# Reading a nanobody interface one variant at a time

This nanobody covers a surface of helices and strands on a nucleotidyltransferase domain-containing protein from a Leptospiraceae bacterium. All structures and changes in binding described here are computed, and none has been confirmed by measurement.

Target: MIIQEIQNIIYKKQDEIQILCQKYHIESLRIFGSAIRKDFTMNSDIDLLVEFKKEKIPGFIGFIKIQNEISKIFERHVDLNTPEDLHDFFKEKVNKEAERIYVAA

Starting nanobody: QVQLVETGGGLVQAGGSLRLSCAASGRTVSGYRMAWFRQAPGTEREFVALINPDGSTNYADSVKGRFVISRDNDKNMAYLQMNSLKSEDTAIYYCGAILLINPALARAADVYDYWGQGTQVTVSS

Here is the predicted structure of the unmutated complex.
């Protein structure tokens, strides 16, 4: 039920997510962690994994801006991560667990 | 995380009908796009039909008017009703599921995160 709510937000807000991803030159956006498990709660952070198009990677301030805008879309805190942010040990788990919500055309 | 199992395949004469079922387990999939793809020997997986969380549907031109995709979210199921079957419909049929928001990309097999093992449909002439 709780994970269904996140599924519903993704579908309901799909146009906003697409516009944001295009605006910030995002190559792919995936969801992982508690949001795709049954233990998600209304107060749980949403974990997203972002990949930017080559030579379009934002600086720190720009990254935080994107995280804040995505959080407004999901109406809760989003923890935005890049592949470089992930410890090598966790990369395998995230890749097996993460689900695509946006891919650039 | 999500397991998909297809059932309902079999041998049928041309002009006949079959109904395929896709049972999802491990998580409710009511917010996913659910799709059917098929693969004949020596070919790539071909898009057949999809159904969105809101119930809207999209079909490959080759099956439009003959196949009907549906879902039952209470049972965590998707279905493919196949009517007026032709020999060219012979294939392994796969159920897939994604959260992807890009509707145009949802017809491409490589964006799907979950697949079933497939069920064989054979249409004899």
């Amino acid at each position: 039920m709780i994970i269904q709510e996140i599924q519903n937000i993704i579908y309901k807000k799909q146009d906003e997510i697409q516009i944001l991803c295009q605006k910030y030159h995002i190559e792919s956006l995936r969801i992982f962690g508690s949001a795709i498990r049954k233990d998600f709660t209304m107060n749980s952070d949403i974990d997203l994994l972002v990949e930017f198009k080559k030579e379009k990677i934002p600086g720190f301030i720009g990254f935080i801006k994107i995280q804040n805008e995505i959080s407004k879309i999901f109406e809760r805190h989003v923890d935005l991560n890049t592949p470089e942010d992930l410890h090598d040990f966790f990369k395998e788990k995230v890749n097996k667990e993460a689900e695509r919500i946006y891919v650039a055309a | 995380q999500v397991q998909l199992v297809e059932t309902g395949g079999g041998l049928v004469q041309a002009g006949g009908s079959l109904r395929l079922s896709c049972a999802a387990s491990g998580r409710t999939v009511s917010g996913y796009r659910m799709a059917w793809f098929r693969q004949a020997p020596g070919t790539e997986r071909e898009f057949v039909a999809l159904i969105n969380p809101d119930g809207s549907t999209n079909y490959a031109d080759s099956v439009k008017g003959r196949f009907v995709i549906s879902r039952d979210n209470d049972k965590n199921m998707a279905y493919l009703q196949m009517n007026s079957l032709k020999s060219e419909d012979t294939a392994i049929y796969y159920c897939g599921a994604i959260l992807l928001i890009n509707p145009a990309l949802a017809r491409a097999a490589d964006v799907y995160d979950y697949w079933g093992q497939g069920t064989q449909v054979t249409v004899s002439s």

Numbering runs sequentially along each chain, without an antibody scheme. The binder's CDR1 and CDR2 meet the target helix bearing Gln7, Tyr11 and Gln14, while CDR3 lies along the target strand from Glu99 to Val103. Substitutions are always in the binder, and each variant is compared with the template, the best design so far.

## V29T, I98T, I101V and R107T

In CDR1, Val29 grazes target Gln7. In CDR3, Ile98 and Arg107 make no lasting contact, while Ile101 packs against target Gln14, Ile17, Gln18, Ile101 and Tyr102 and pairs its backbone with target Ile101. Do these substitutions reduce binding?

No, they are predicted to increase it, and all four enter the template. Val101 keeps the pairing and most of the packing, and the threonines make little or no contact. A backbone hydrogen bond to target Arg100 is lost at binder Leu100 and gained at Asp110. No single substitution can be credited.

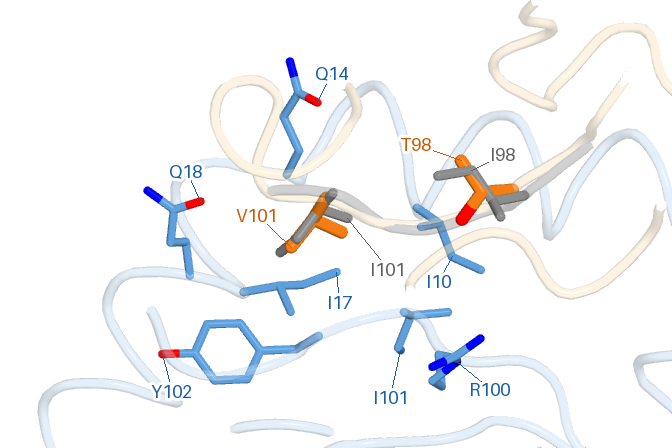
I101V and I98T near target Gln14, Ile17, Arg100 and Ile101, with old side chains gray, new ones orange and target residues blue. Each close-up shows one of several predicted models, with close polar atoms joined by dashes; the text goes by what most predictions agree on, which may be fewer bonds.

## T28I

Thr28 in CDR1 rests against target Gln4, and its backbone hydrogen-bonds to target Gln7. Weaker or stronger: the binder with T28I?

Weaker, by prediction. Ile28 holds neither contact, and binder Gly31 and Arg33 lose hydrogen bonds, although Arg27 gains some. A small polar residue probably seats this loop better among the glutamines.

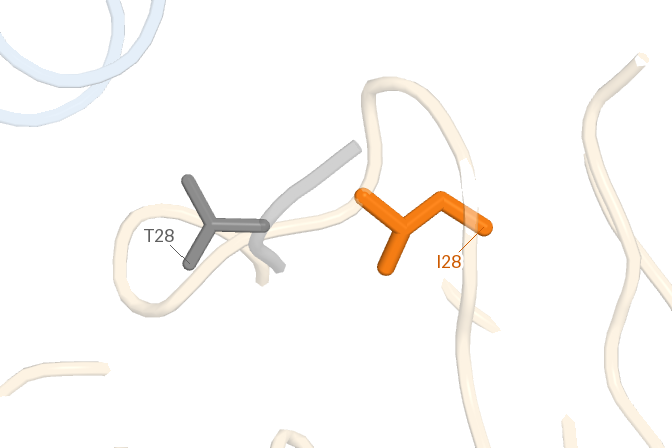
T28I, with the old binder laid onto the new pose and no target residue close enough to draw.

## V101L

Val101 sits between target Gln14, Ile17, Ile101 and Tyr102, its backbone paired with the strand. Is the V101L variant going to bind worse?

Yes, it is predicted to be far worse. Leu101 touches only target Tyr11 and Gln14, and its backbone pairing disappears. Valine and isoleucine branch close to the backbone and favor strands, whereas leucine branches farther out and may fit this space poorly.

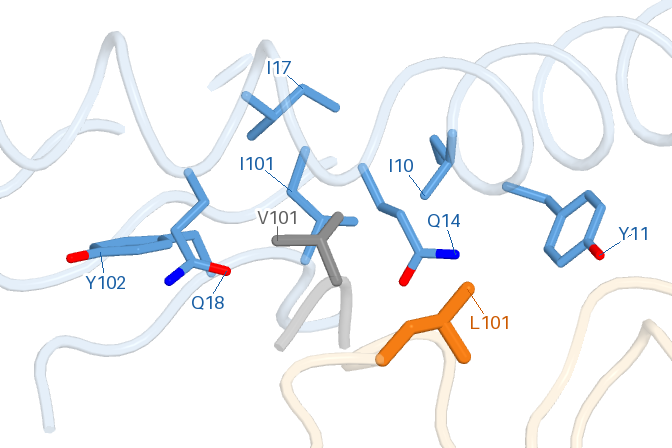
V101L with target Tyr11, Gln14, Ile17, Ile101 and Tyr102.

## R33Y, L100G, V101L and D110N

Arg33 in CDR1 contacts target Tyr11 and Gln14. In CDR3, Leu100 lies against target Tyr102 and Val103, Val101 sits between helix and strand, and Asp110 bonds through its backbone to target Arg100. Is this variant a better binder, a worse one, or equivalent?

A much worse binder in the prediction, with no reliable placement on the target. V101L is harmful alone, and glycine removes a nonpolar side chain, but their shares cannot be separated from the others.

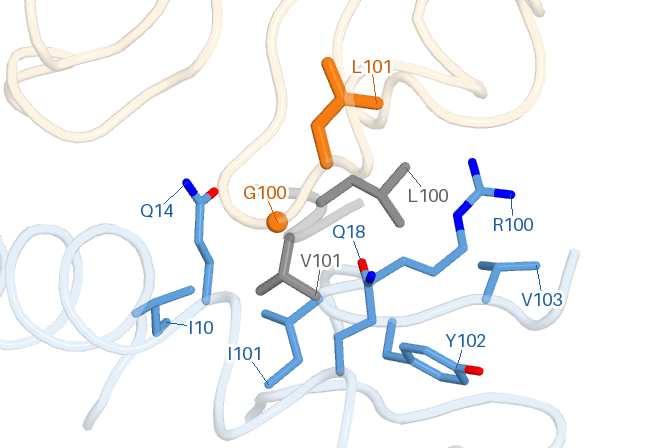
V101L and L100G laid onto the earlier pose, near target Gln14, Tyr102 and Val103.

## A108K

Ala108 in CDR3 has no persistent contact with the target. If A108K went into the binder, would the complex be more or less stable?

More stable, as modelled, so Lys108 joins the template. Lysine makes no lasting contact either, and the interface does not explain the gain.

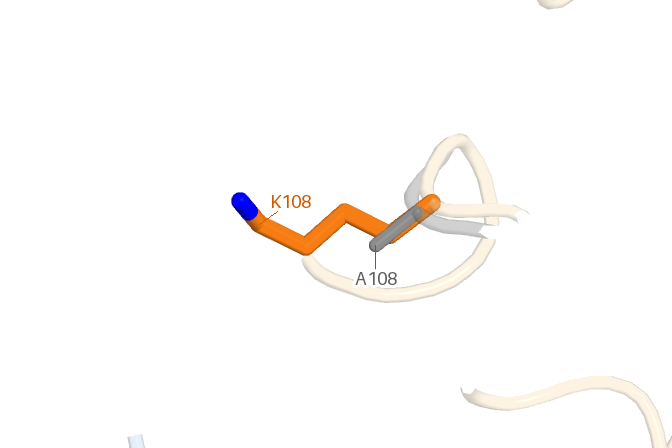
A108K, with no target residue close enough to draw.

## L99R

Leu99 in CDR3 nestles against target Ile2, Gln7 and Ile101. After L99R, how well does the nanobody bind?

Probably far less well, the prediction says. Arg99 forms a salt bridge with target Glu99 and a hydrogen bond to the backbone of target Gln7, but it leaves Ile2, and binder Thr28 and Ser30 lose contacts with the helix. The new polar bonds apparently cannot repay placing a charge in a largely nonpolar site.

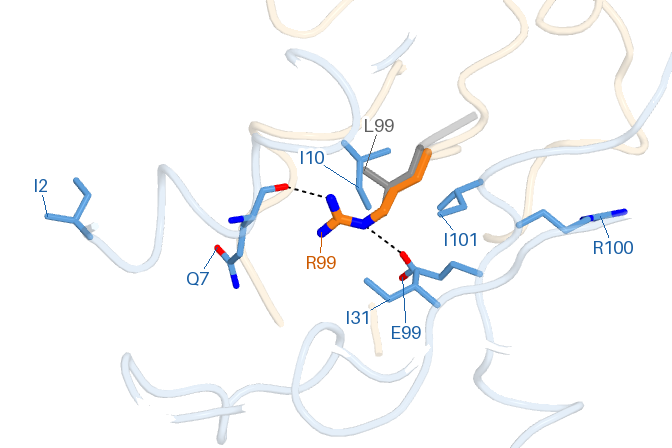
L99R with target Ile2, Gln7, Glu99 and Ile101.

## L99W, L100V, Y112D and Y114L

Within CDR3, Leu99 and Leu100 supply nonpolar packing, Tyr112 brushes target Arg100, and Tyr114 leans on and hydrogen-bonds to target Glu99. Does this combination reduce binding?

Yes, a large reduction is predicted, and no dependable pose emerges. Tryptophan may crowd its site, and Leu114 lacks tyrosine's hydroxyl, but neither effect is isolated.

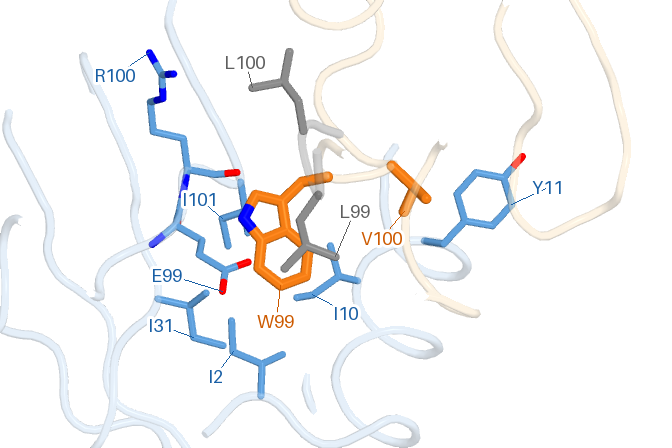
L99W and L100V laid onto the earlier pose, near target Ile2, Arg100 and Ile101.

## L99F, V101L, N102S and D113N

Leu99 and Val101 flank target Ile101, Asn102 touches target Gln18, and Asp113 forms a salt bridge with target Arg100. Does changing these CDR3 residues make the binder weaker or stronger?

Much weaker, by prediction. Phe99 trades target Ile101 for Ile10, Ser102 bonds to the backbone of target Val103, and neutral Asn113 gives up the salt bridge. Leu101 keeps its backbone pairing here, yet binder Arg27, Arg33 and Asn52 lose contacts. A bulkier CDR3 may be unsettling the other loops.

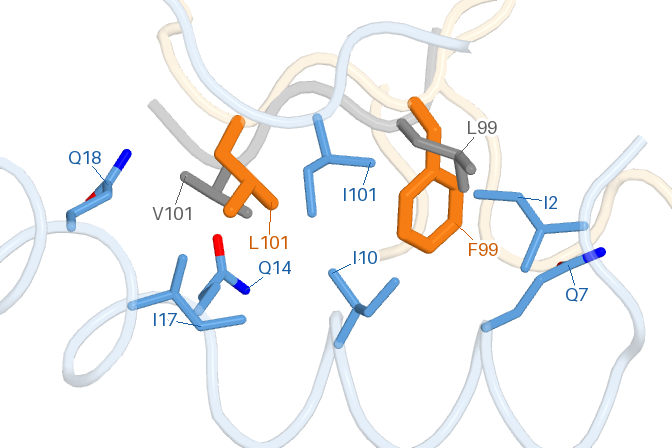
V101L and L99F with target Ile2, Ile10, Gln14 and Ile101.

## L99K

The template's Leu99 contacts target Ile2, Gln7 and Ile101, with target Glu99 nearby. Is the L99K variant going to bind worse?

Yes, far worse in the prediction, which finds no convincing pose. As with arginine, the nearby acid seems insufficient to make a positive charge welcome.

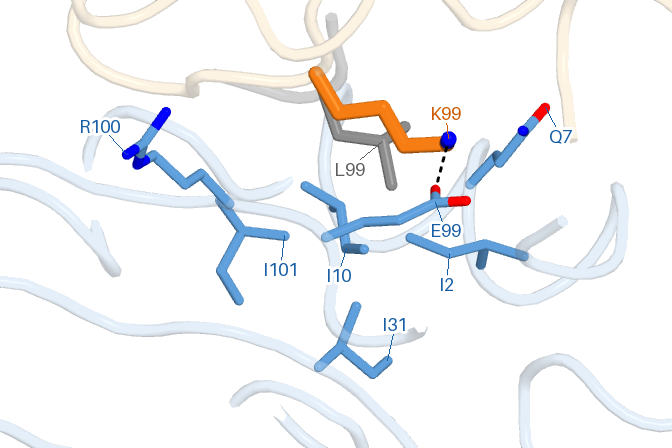
L99K with target Ile2, Gln7, Glu99 and Ile101.

## L99F, V101L, D110G and D113N

Leu99 and Val101 pack between the target's helix and strand, while Asp110 and Asp113 both bond to target Arg100. Is the resulting binder better, worse or equivalent?

It is computed to be far worse. Phe99 and Leu101 both reach target Ile10 but stop packing against target Ile101. Gly110 only skims target Arg100, and Asn113 hydrogen-bonds to it without a salt bridge. Binder Arg27, Arg33 and Asn52 again lose contacts, suggesting a cause among the three substitutions shared with the earlier Phe99 variant.

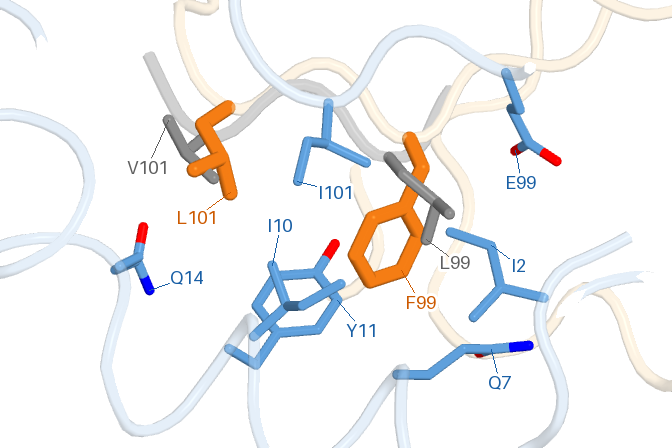
V101L and L99F with target Ile2, Ile10, Tyr11 and Ile101.

## L100Y

Leu100 lies against target Tyr102 and Val103. Would L100Y make the complex more or less stable?

Far less stable, as modelled. Tyr100 keeps both contacts and adds a hydrogen bond to the backbone of target Val103, so the contacts do not explain the loss. The rigid ring may be hard to accommodate.

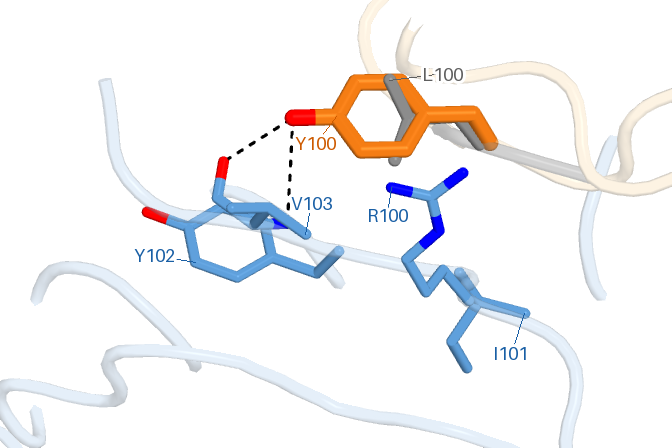
L100Y with target Arg100, Ile101, Tyr102 and Val103.

## L99F, V101S, D113E and Y114F

Leu99 and Val101 provide central packing, Asp113 pairs with target Arg100, and Tyr114 hydrogen-bonds to target Glu99. After these substitutions, how well does the nanobody bind?

Probably far less well, since the prediction cannot place it with confidence. Serine offers little nonpolar surface and Phe114 has no hydroxyl, though any of the four could contribute.

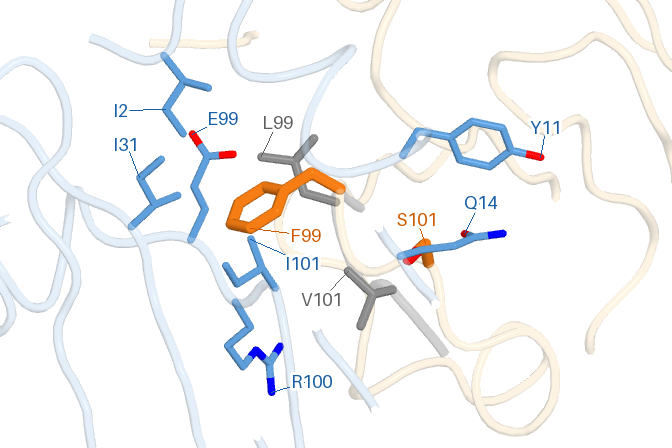
V101S and L99F laid onto the earlier pose, near target Ile2, Gln14 and Ile101.

## V101L alongside Lys108

In the current template, Val101 has its usual packing and strand pairing, plus contact with target Gln18, including a backbone hydrogen bond. Does V101L reduce binding here?

Yes, the predicted reduction is large. Leu101 again touches only target Tyr11 and Gln14, while binder Leu100 pairs with target Arg100. The repeat supports the inference that side-chain shape matters here.

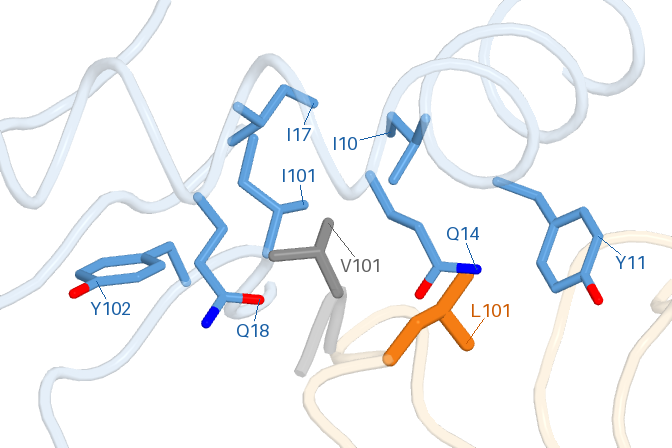
V101L with target Tyr11, Gln14, Gln18 and Ile101.

## A106L

Ala106 in CDR3 makes no sustained contact with the target. Weaker or stronger: the binder with A106L?

Stronger, by prediction, and Leu106 enters the template. It stays clear of the target, but binder Leu100 gains packing against target Arg100 and Ile101, and binder Asn102 moves from target Gln18 to Tyr102. Leucine may help indirectly by shaping the loop.

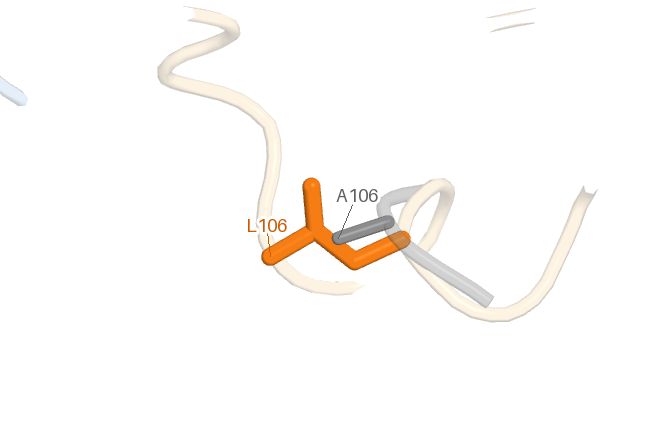
A106L, with no target residue close enough to draw.

## R33T

Arg33 lies against target Tyr11 and hydrogen-bonds to target Gln14. Is the R33T variant going to bind worse?

Yes, it is predicted to bind worse. Thr33 keeps neither contact, probably because it is too short to reach the helix.

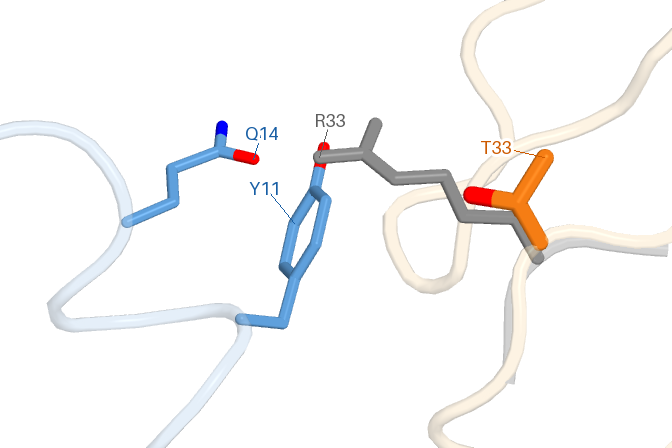
R33T with target Tyr11 and Gln14.

## D54G, L99I, L100V and D113Y

Asp54 in CDR2 touches and hydrogen-bonds to target Tyr11. Leu99 packs against target Ile2, Gln7 and Ile101, Leu100 spans target Arg100 to Val103, and Asp113 makes its salt bridge. Is this variant better, worse or equivalent?

Far worse, as computed. Gly54 bonds to target Tyr11 through its backbone and Ile99 adds contacts, but Val100 touches only target Arg100. Tyr113 bonds to the backbone of target Lys96 and Ala98, and the salt bridges from binder positions 27 and 113 vanish. These losses plausibly outweigh the gains, though no substitution is isolated.

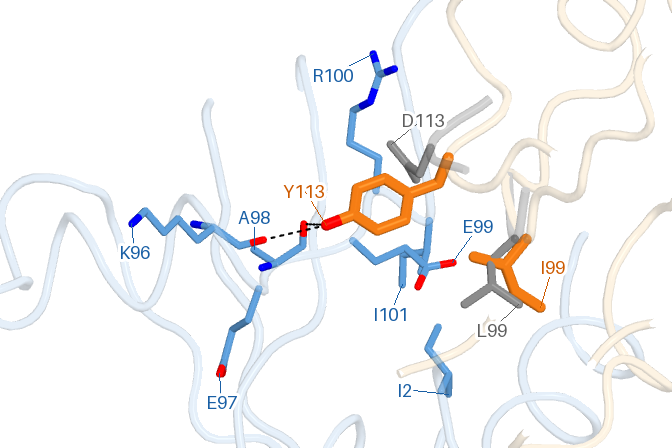
L99I and D113Y with target Ile2, Lys96, Ala98, Glu99 and Arg100.

## The resulting design and the target's preferences

The best design carries V29T, I98T, I101V, A106L, R107T and A108K. It is predicted to bind far better than the starting nanobody, with a confidently modelled interface.

Final nanobody: QVQLVETGGGLVQAGGSLRLSCAASGRTTSGYRMAWFRQAPGTEREFVALINPDGSTNYADSVKGRFVISRDNDKNMAYLQMNSLKSEDTAIYYCGATLLVNPALLTKADVYDYWGQGTQVTVSS

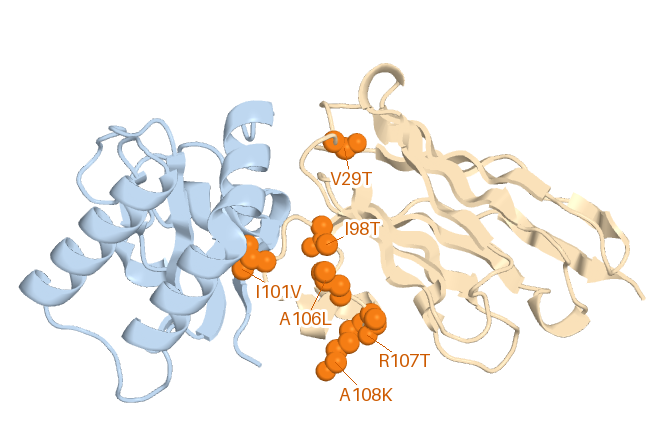
The whole final complex, with the target pale blue, the binder pale orange and side chains that differ from the start as orange spheres.

The predictions favor a nonpolar CDR3 core of Leu99, Leu100 and a compact, beta-branched Val101 whose backbone pairs with the target strand. Around it they favor small, polar Thr28 beside target Gln4 and Gln7, and long Arg33 reaching target Tyr11 and Gln14. The modelled rim also keeps binder Asp54 on target Tyr11, Arg27 and Tyr114 on target Glu99, and Asp113 on target Arg100, although these were never changed singly. Leu106 and Lys108 improve predicted binding without steady target contact.

The predictions disfavor a positive charge at binder position 99, tyrosine at 100, leucine at 101, isoleucine at 28 and threonine at 33. On this surface, an added hydrogen bond or salt bridge appears to be worth less than keeping the fit of the core.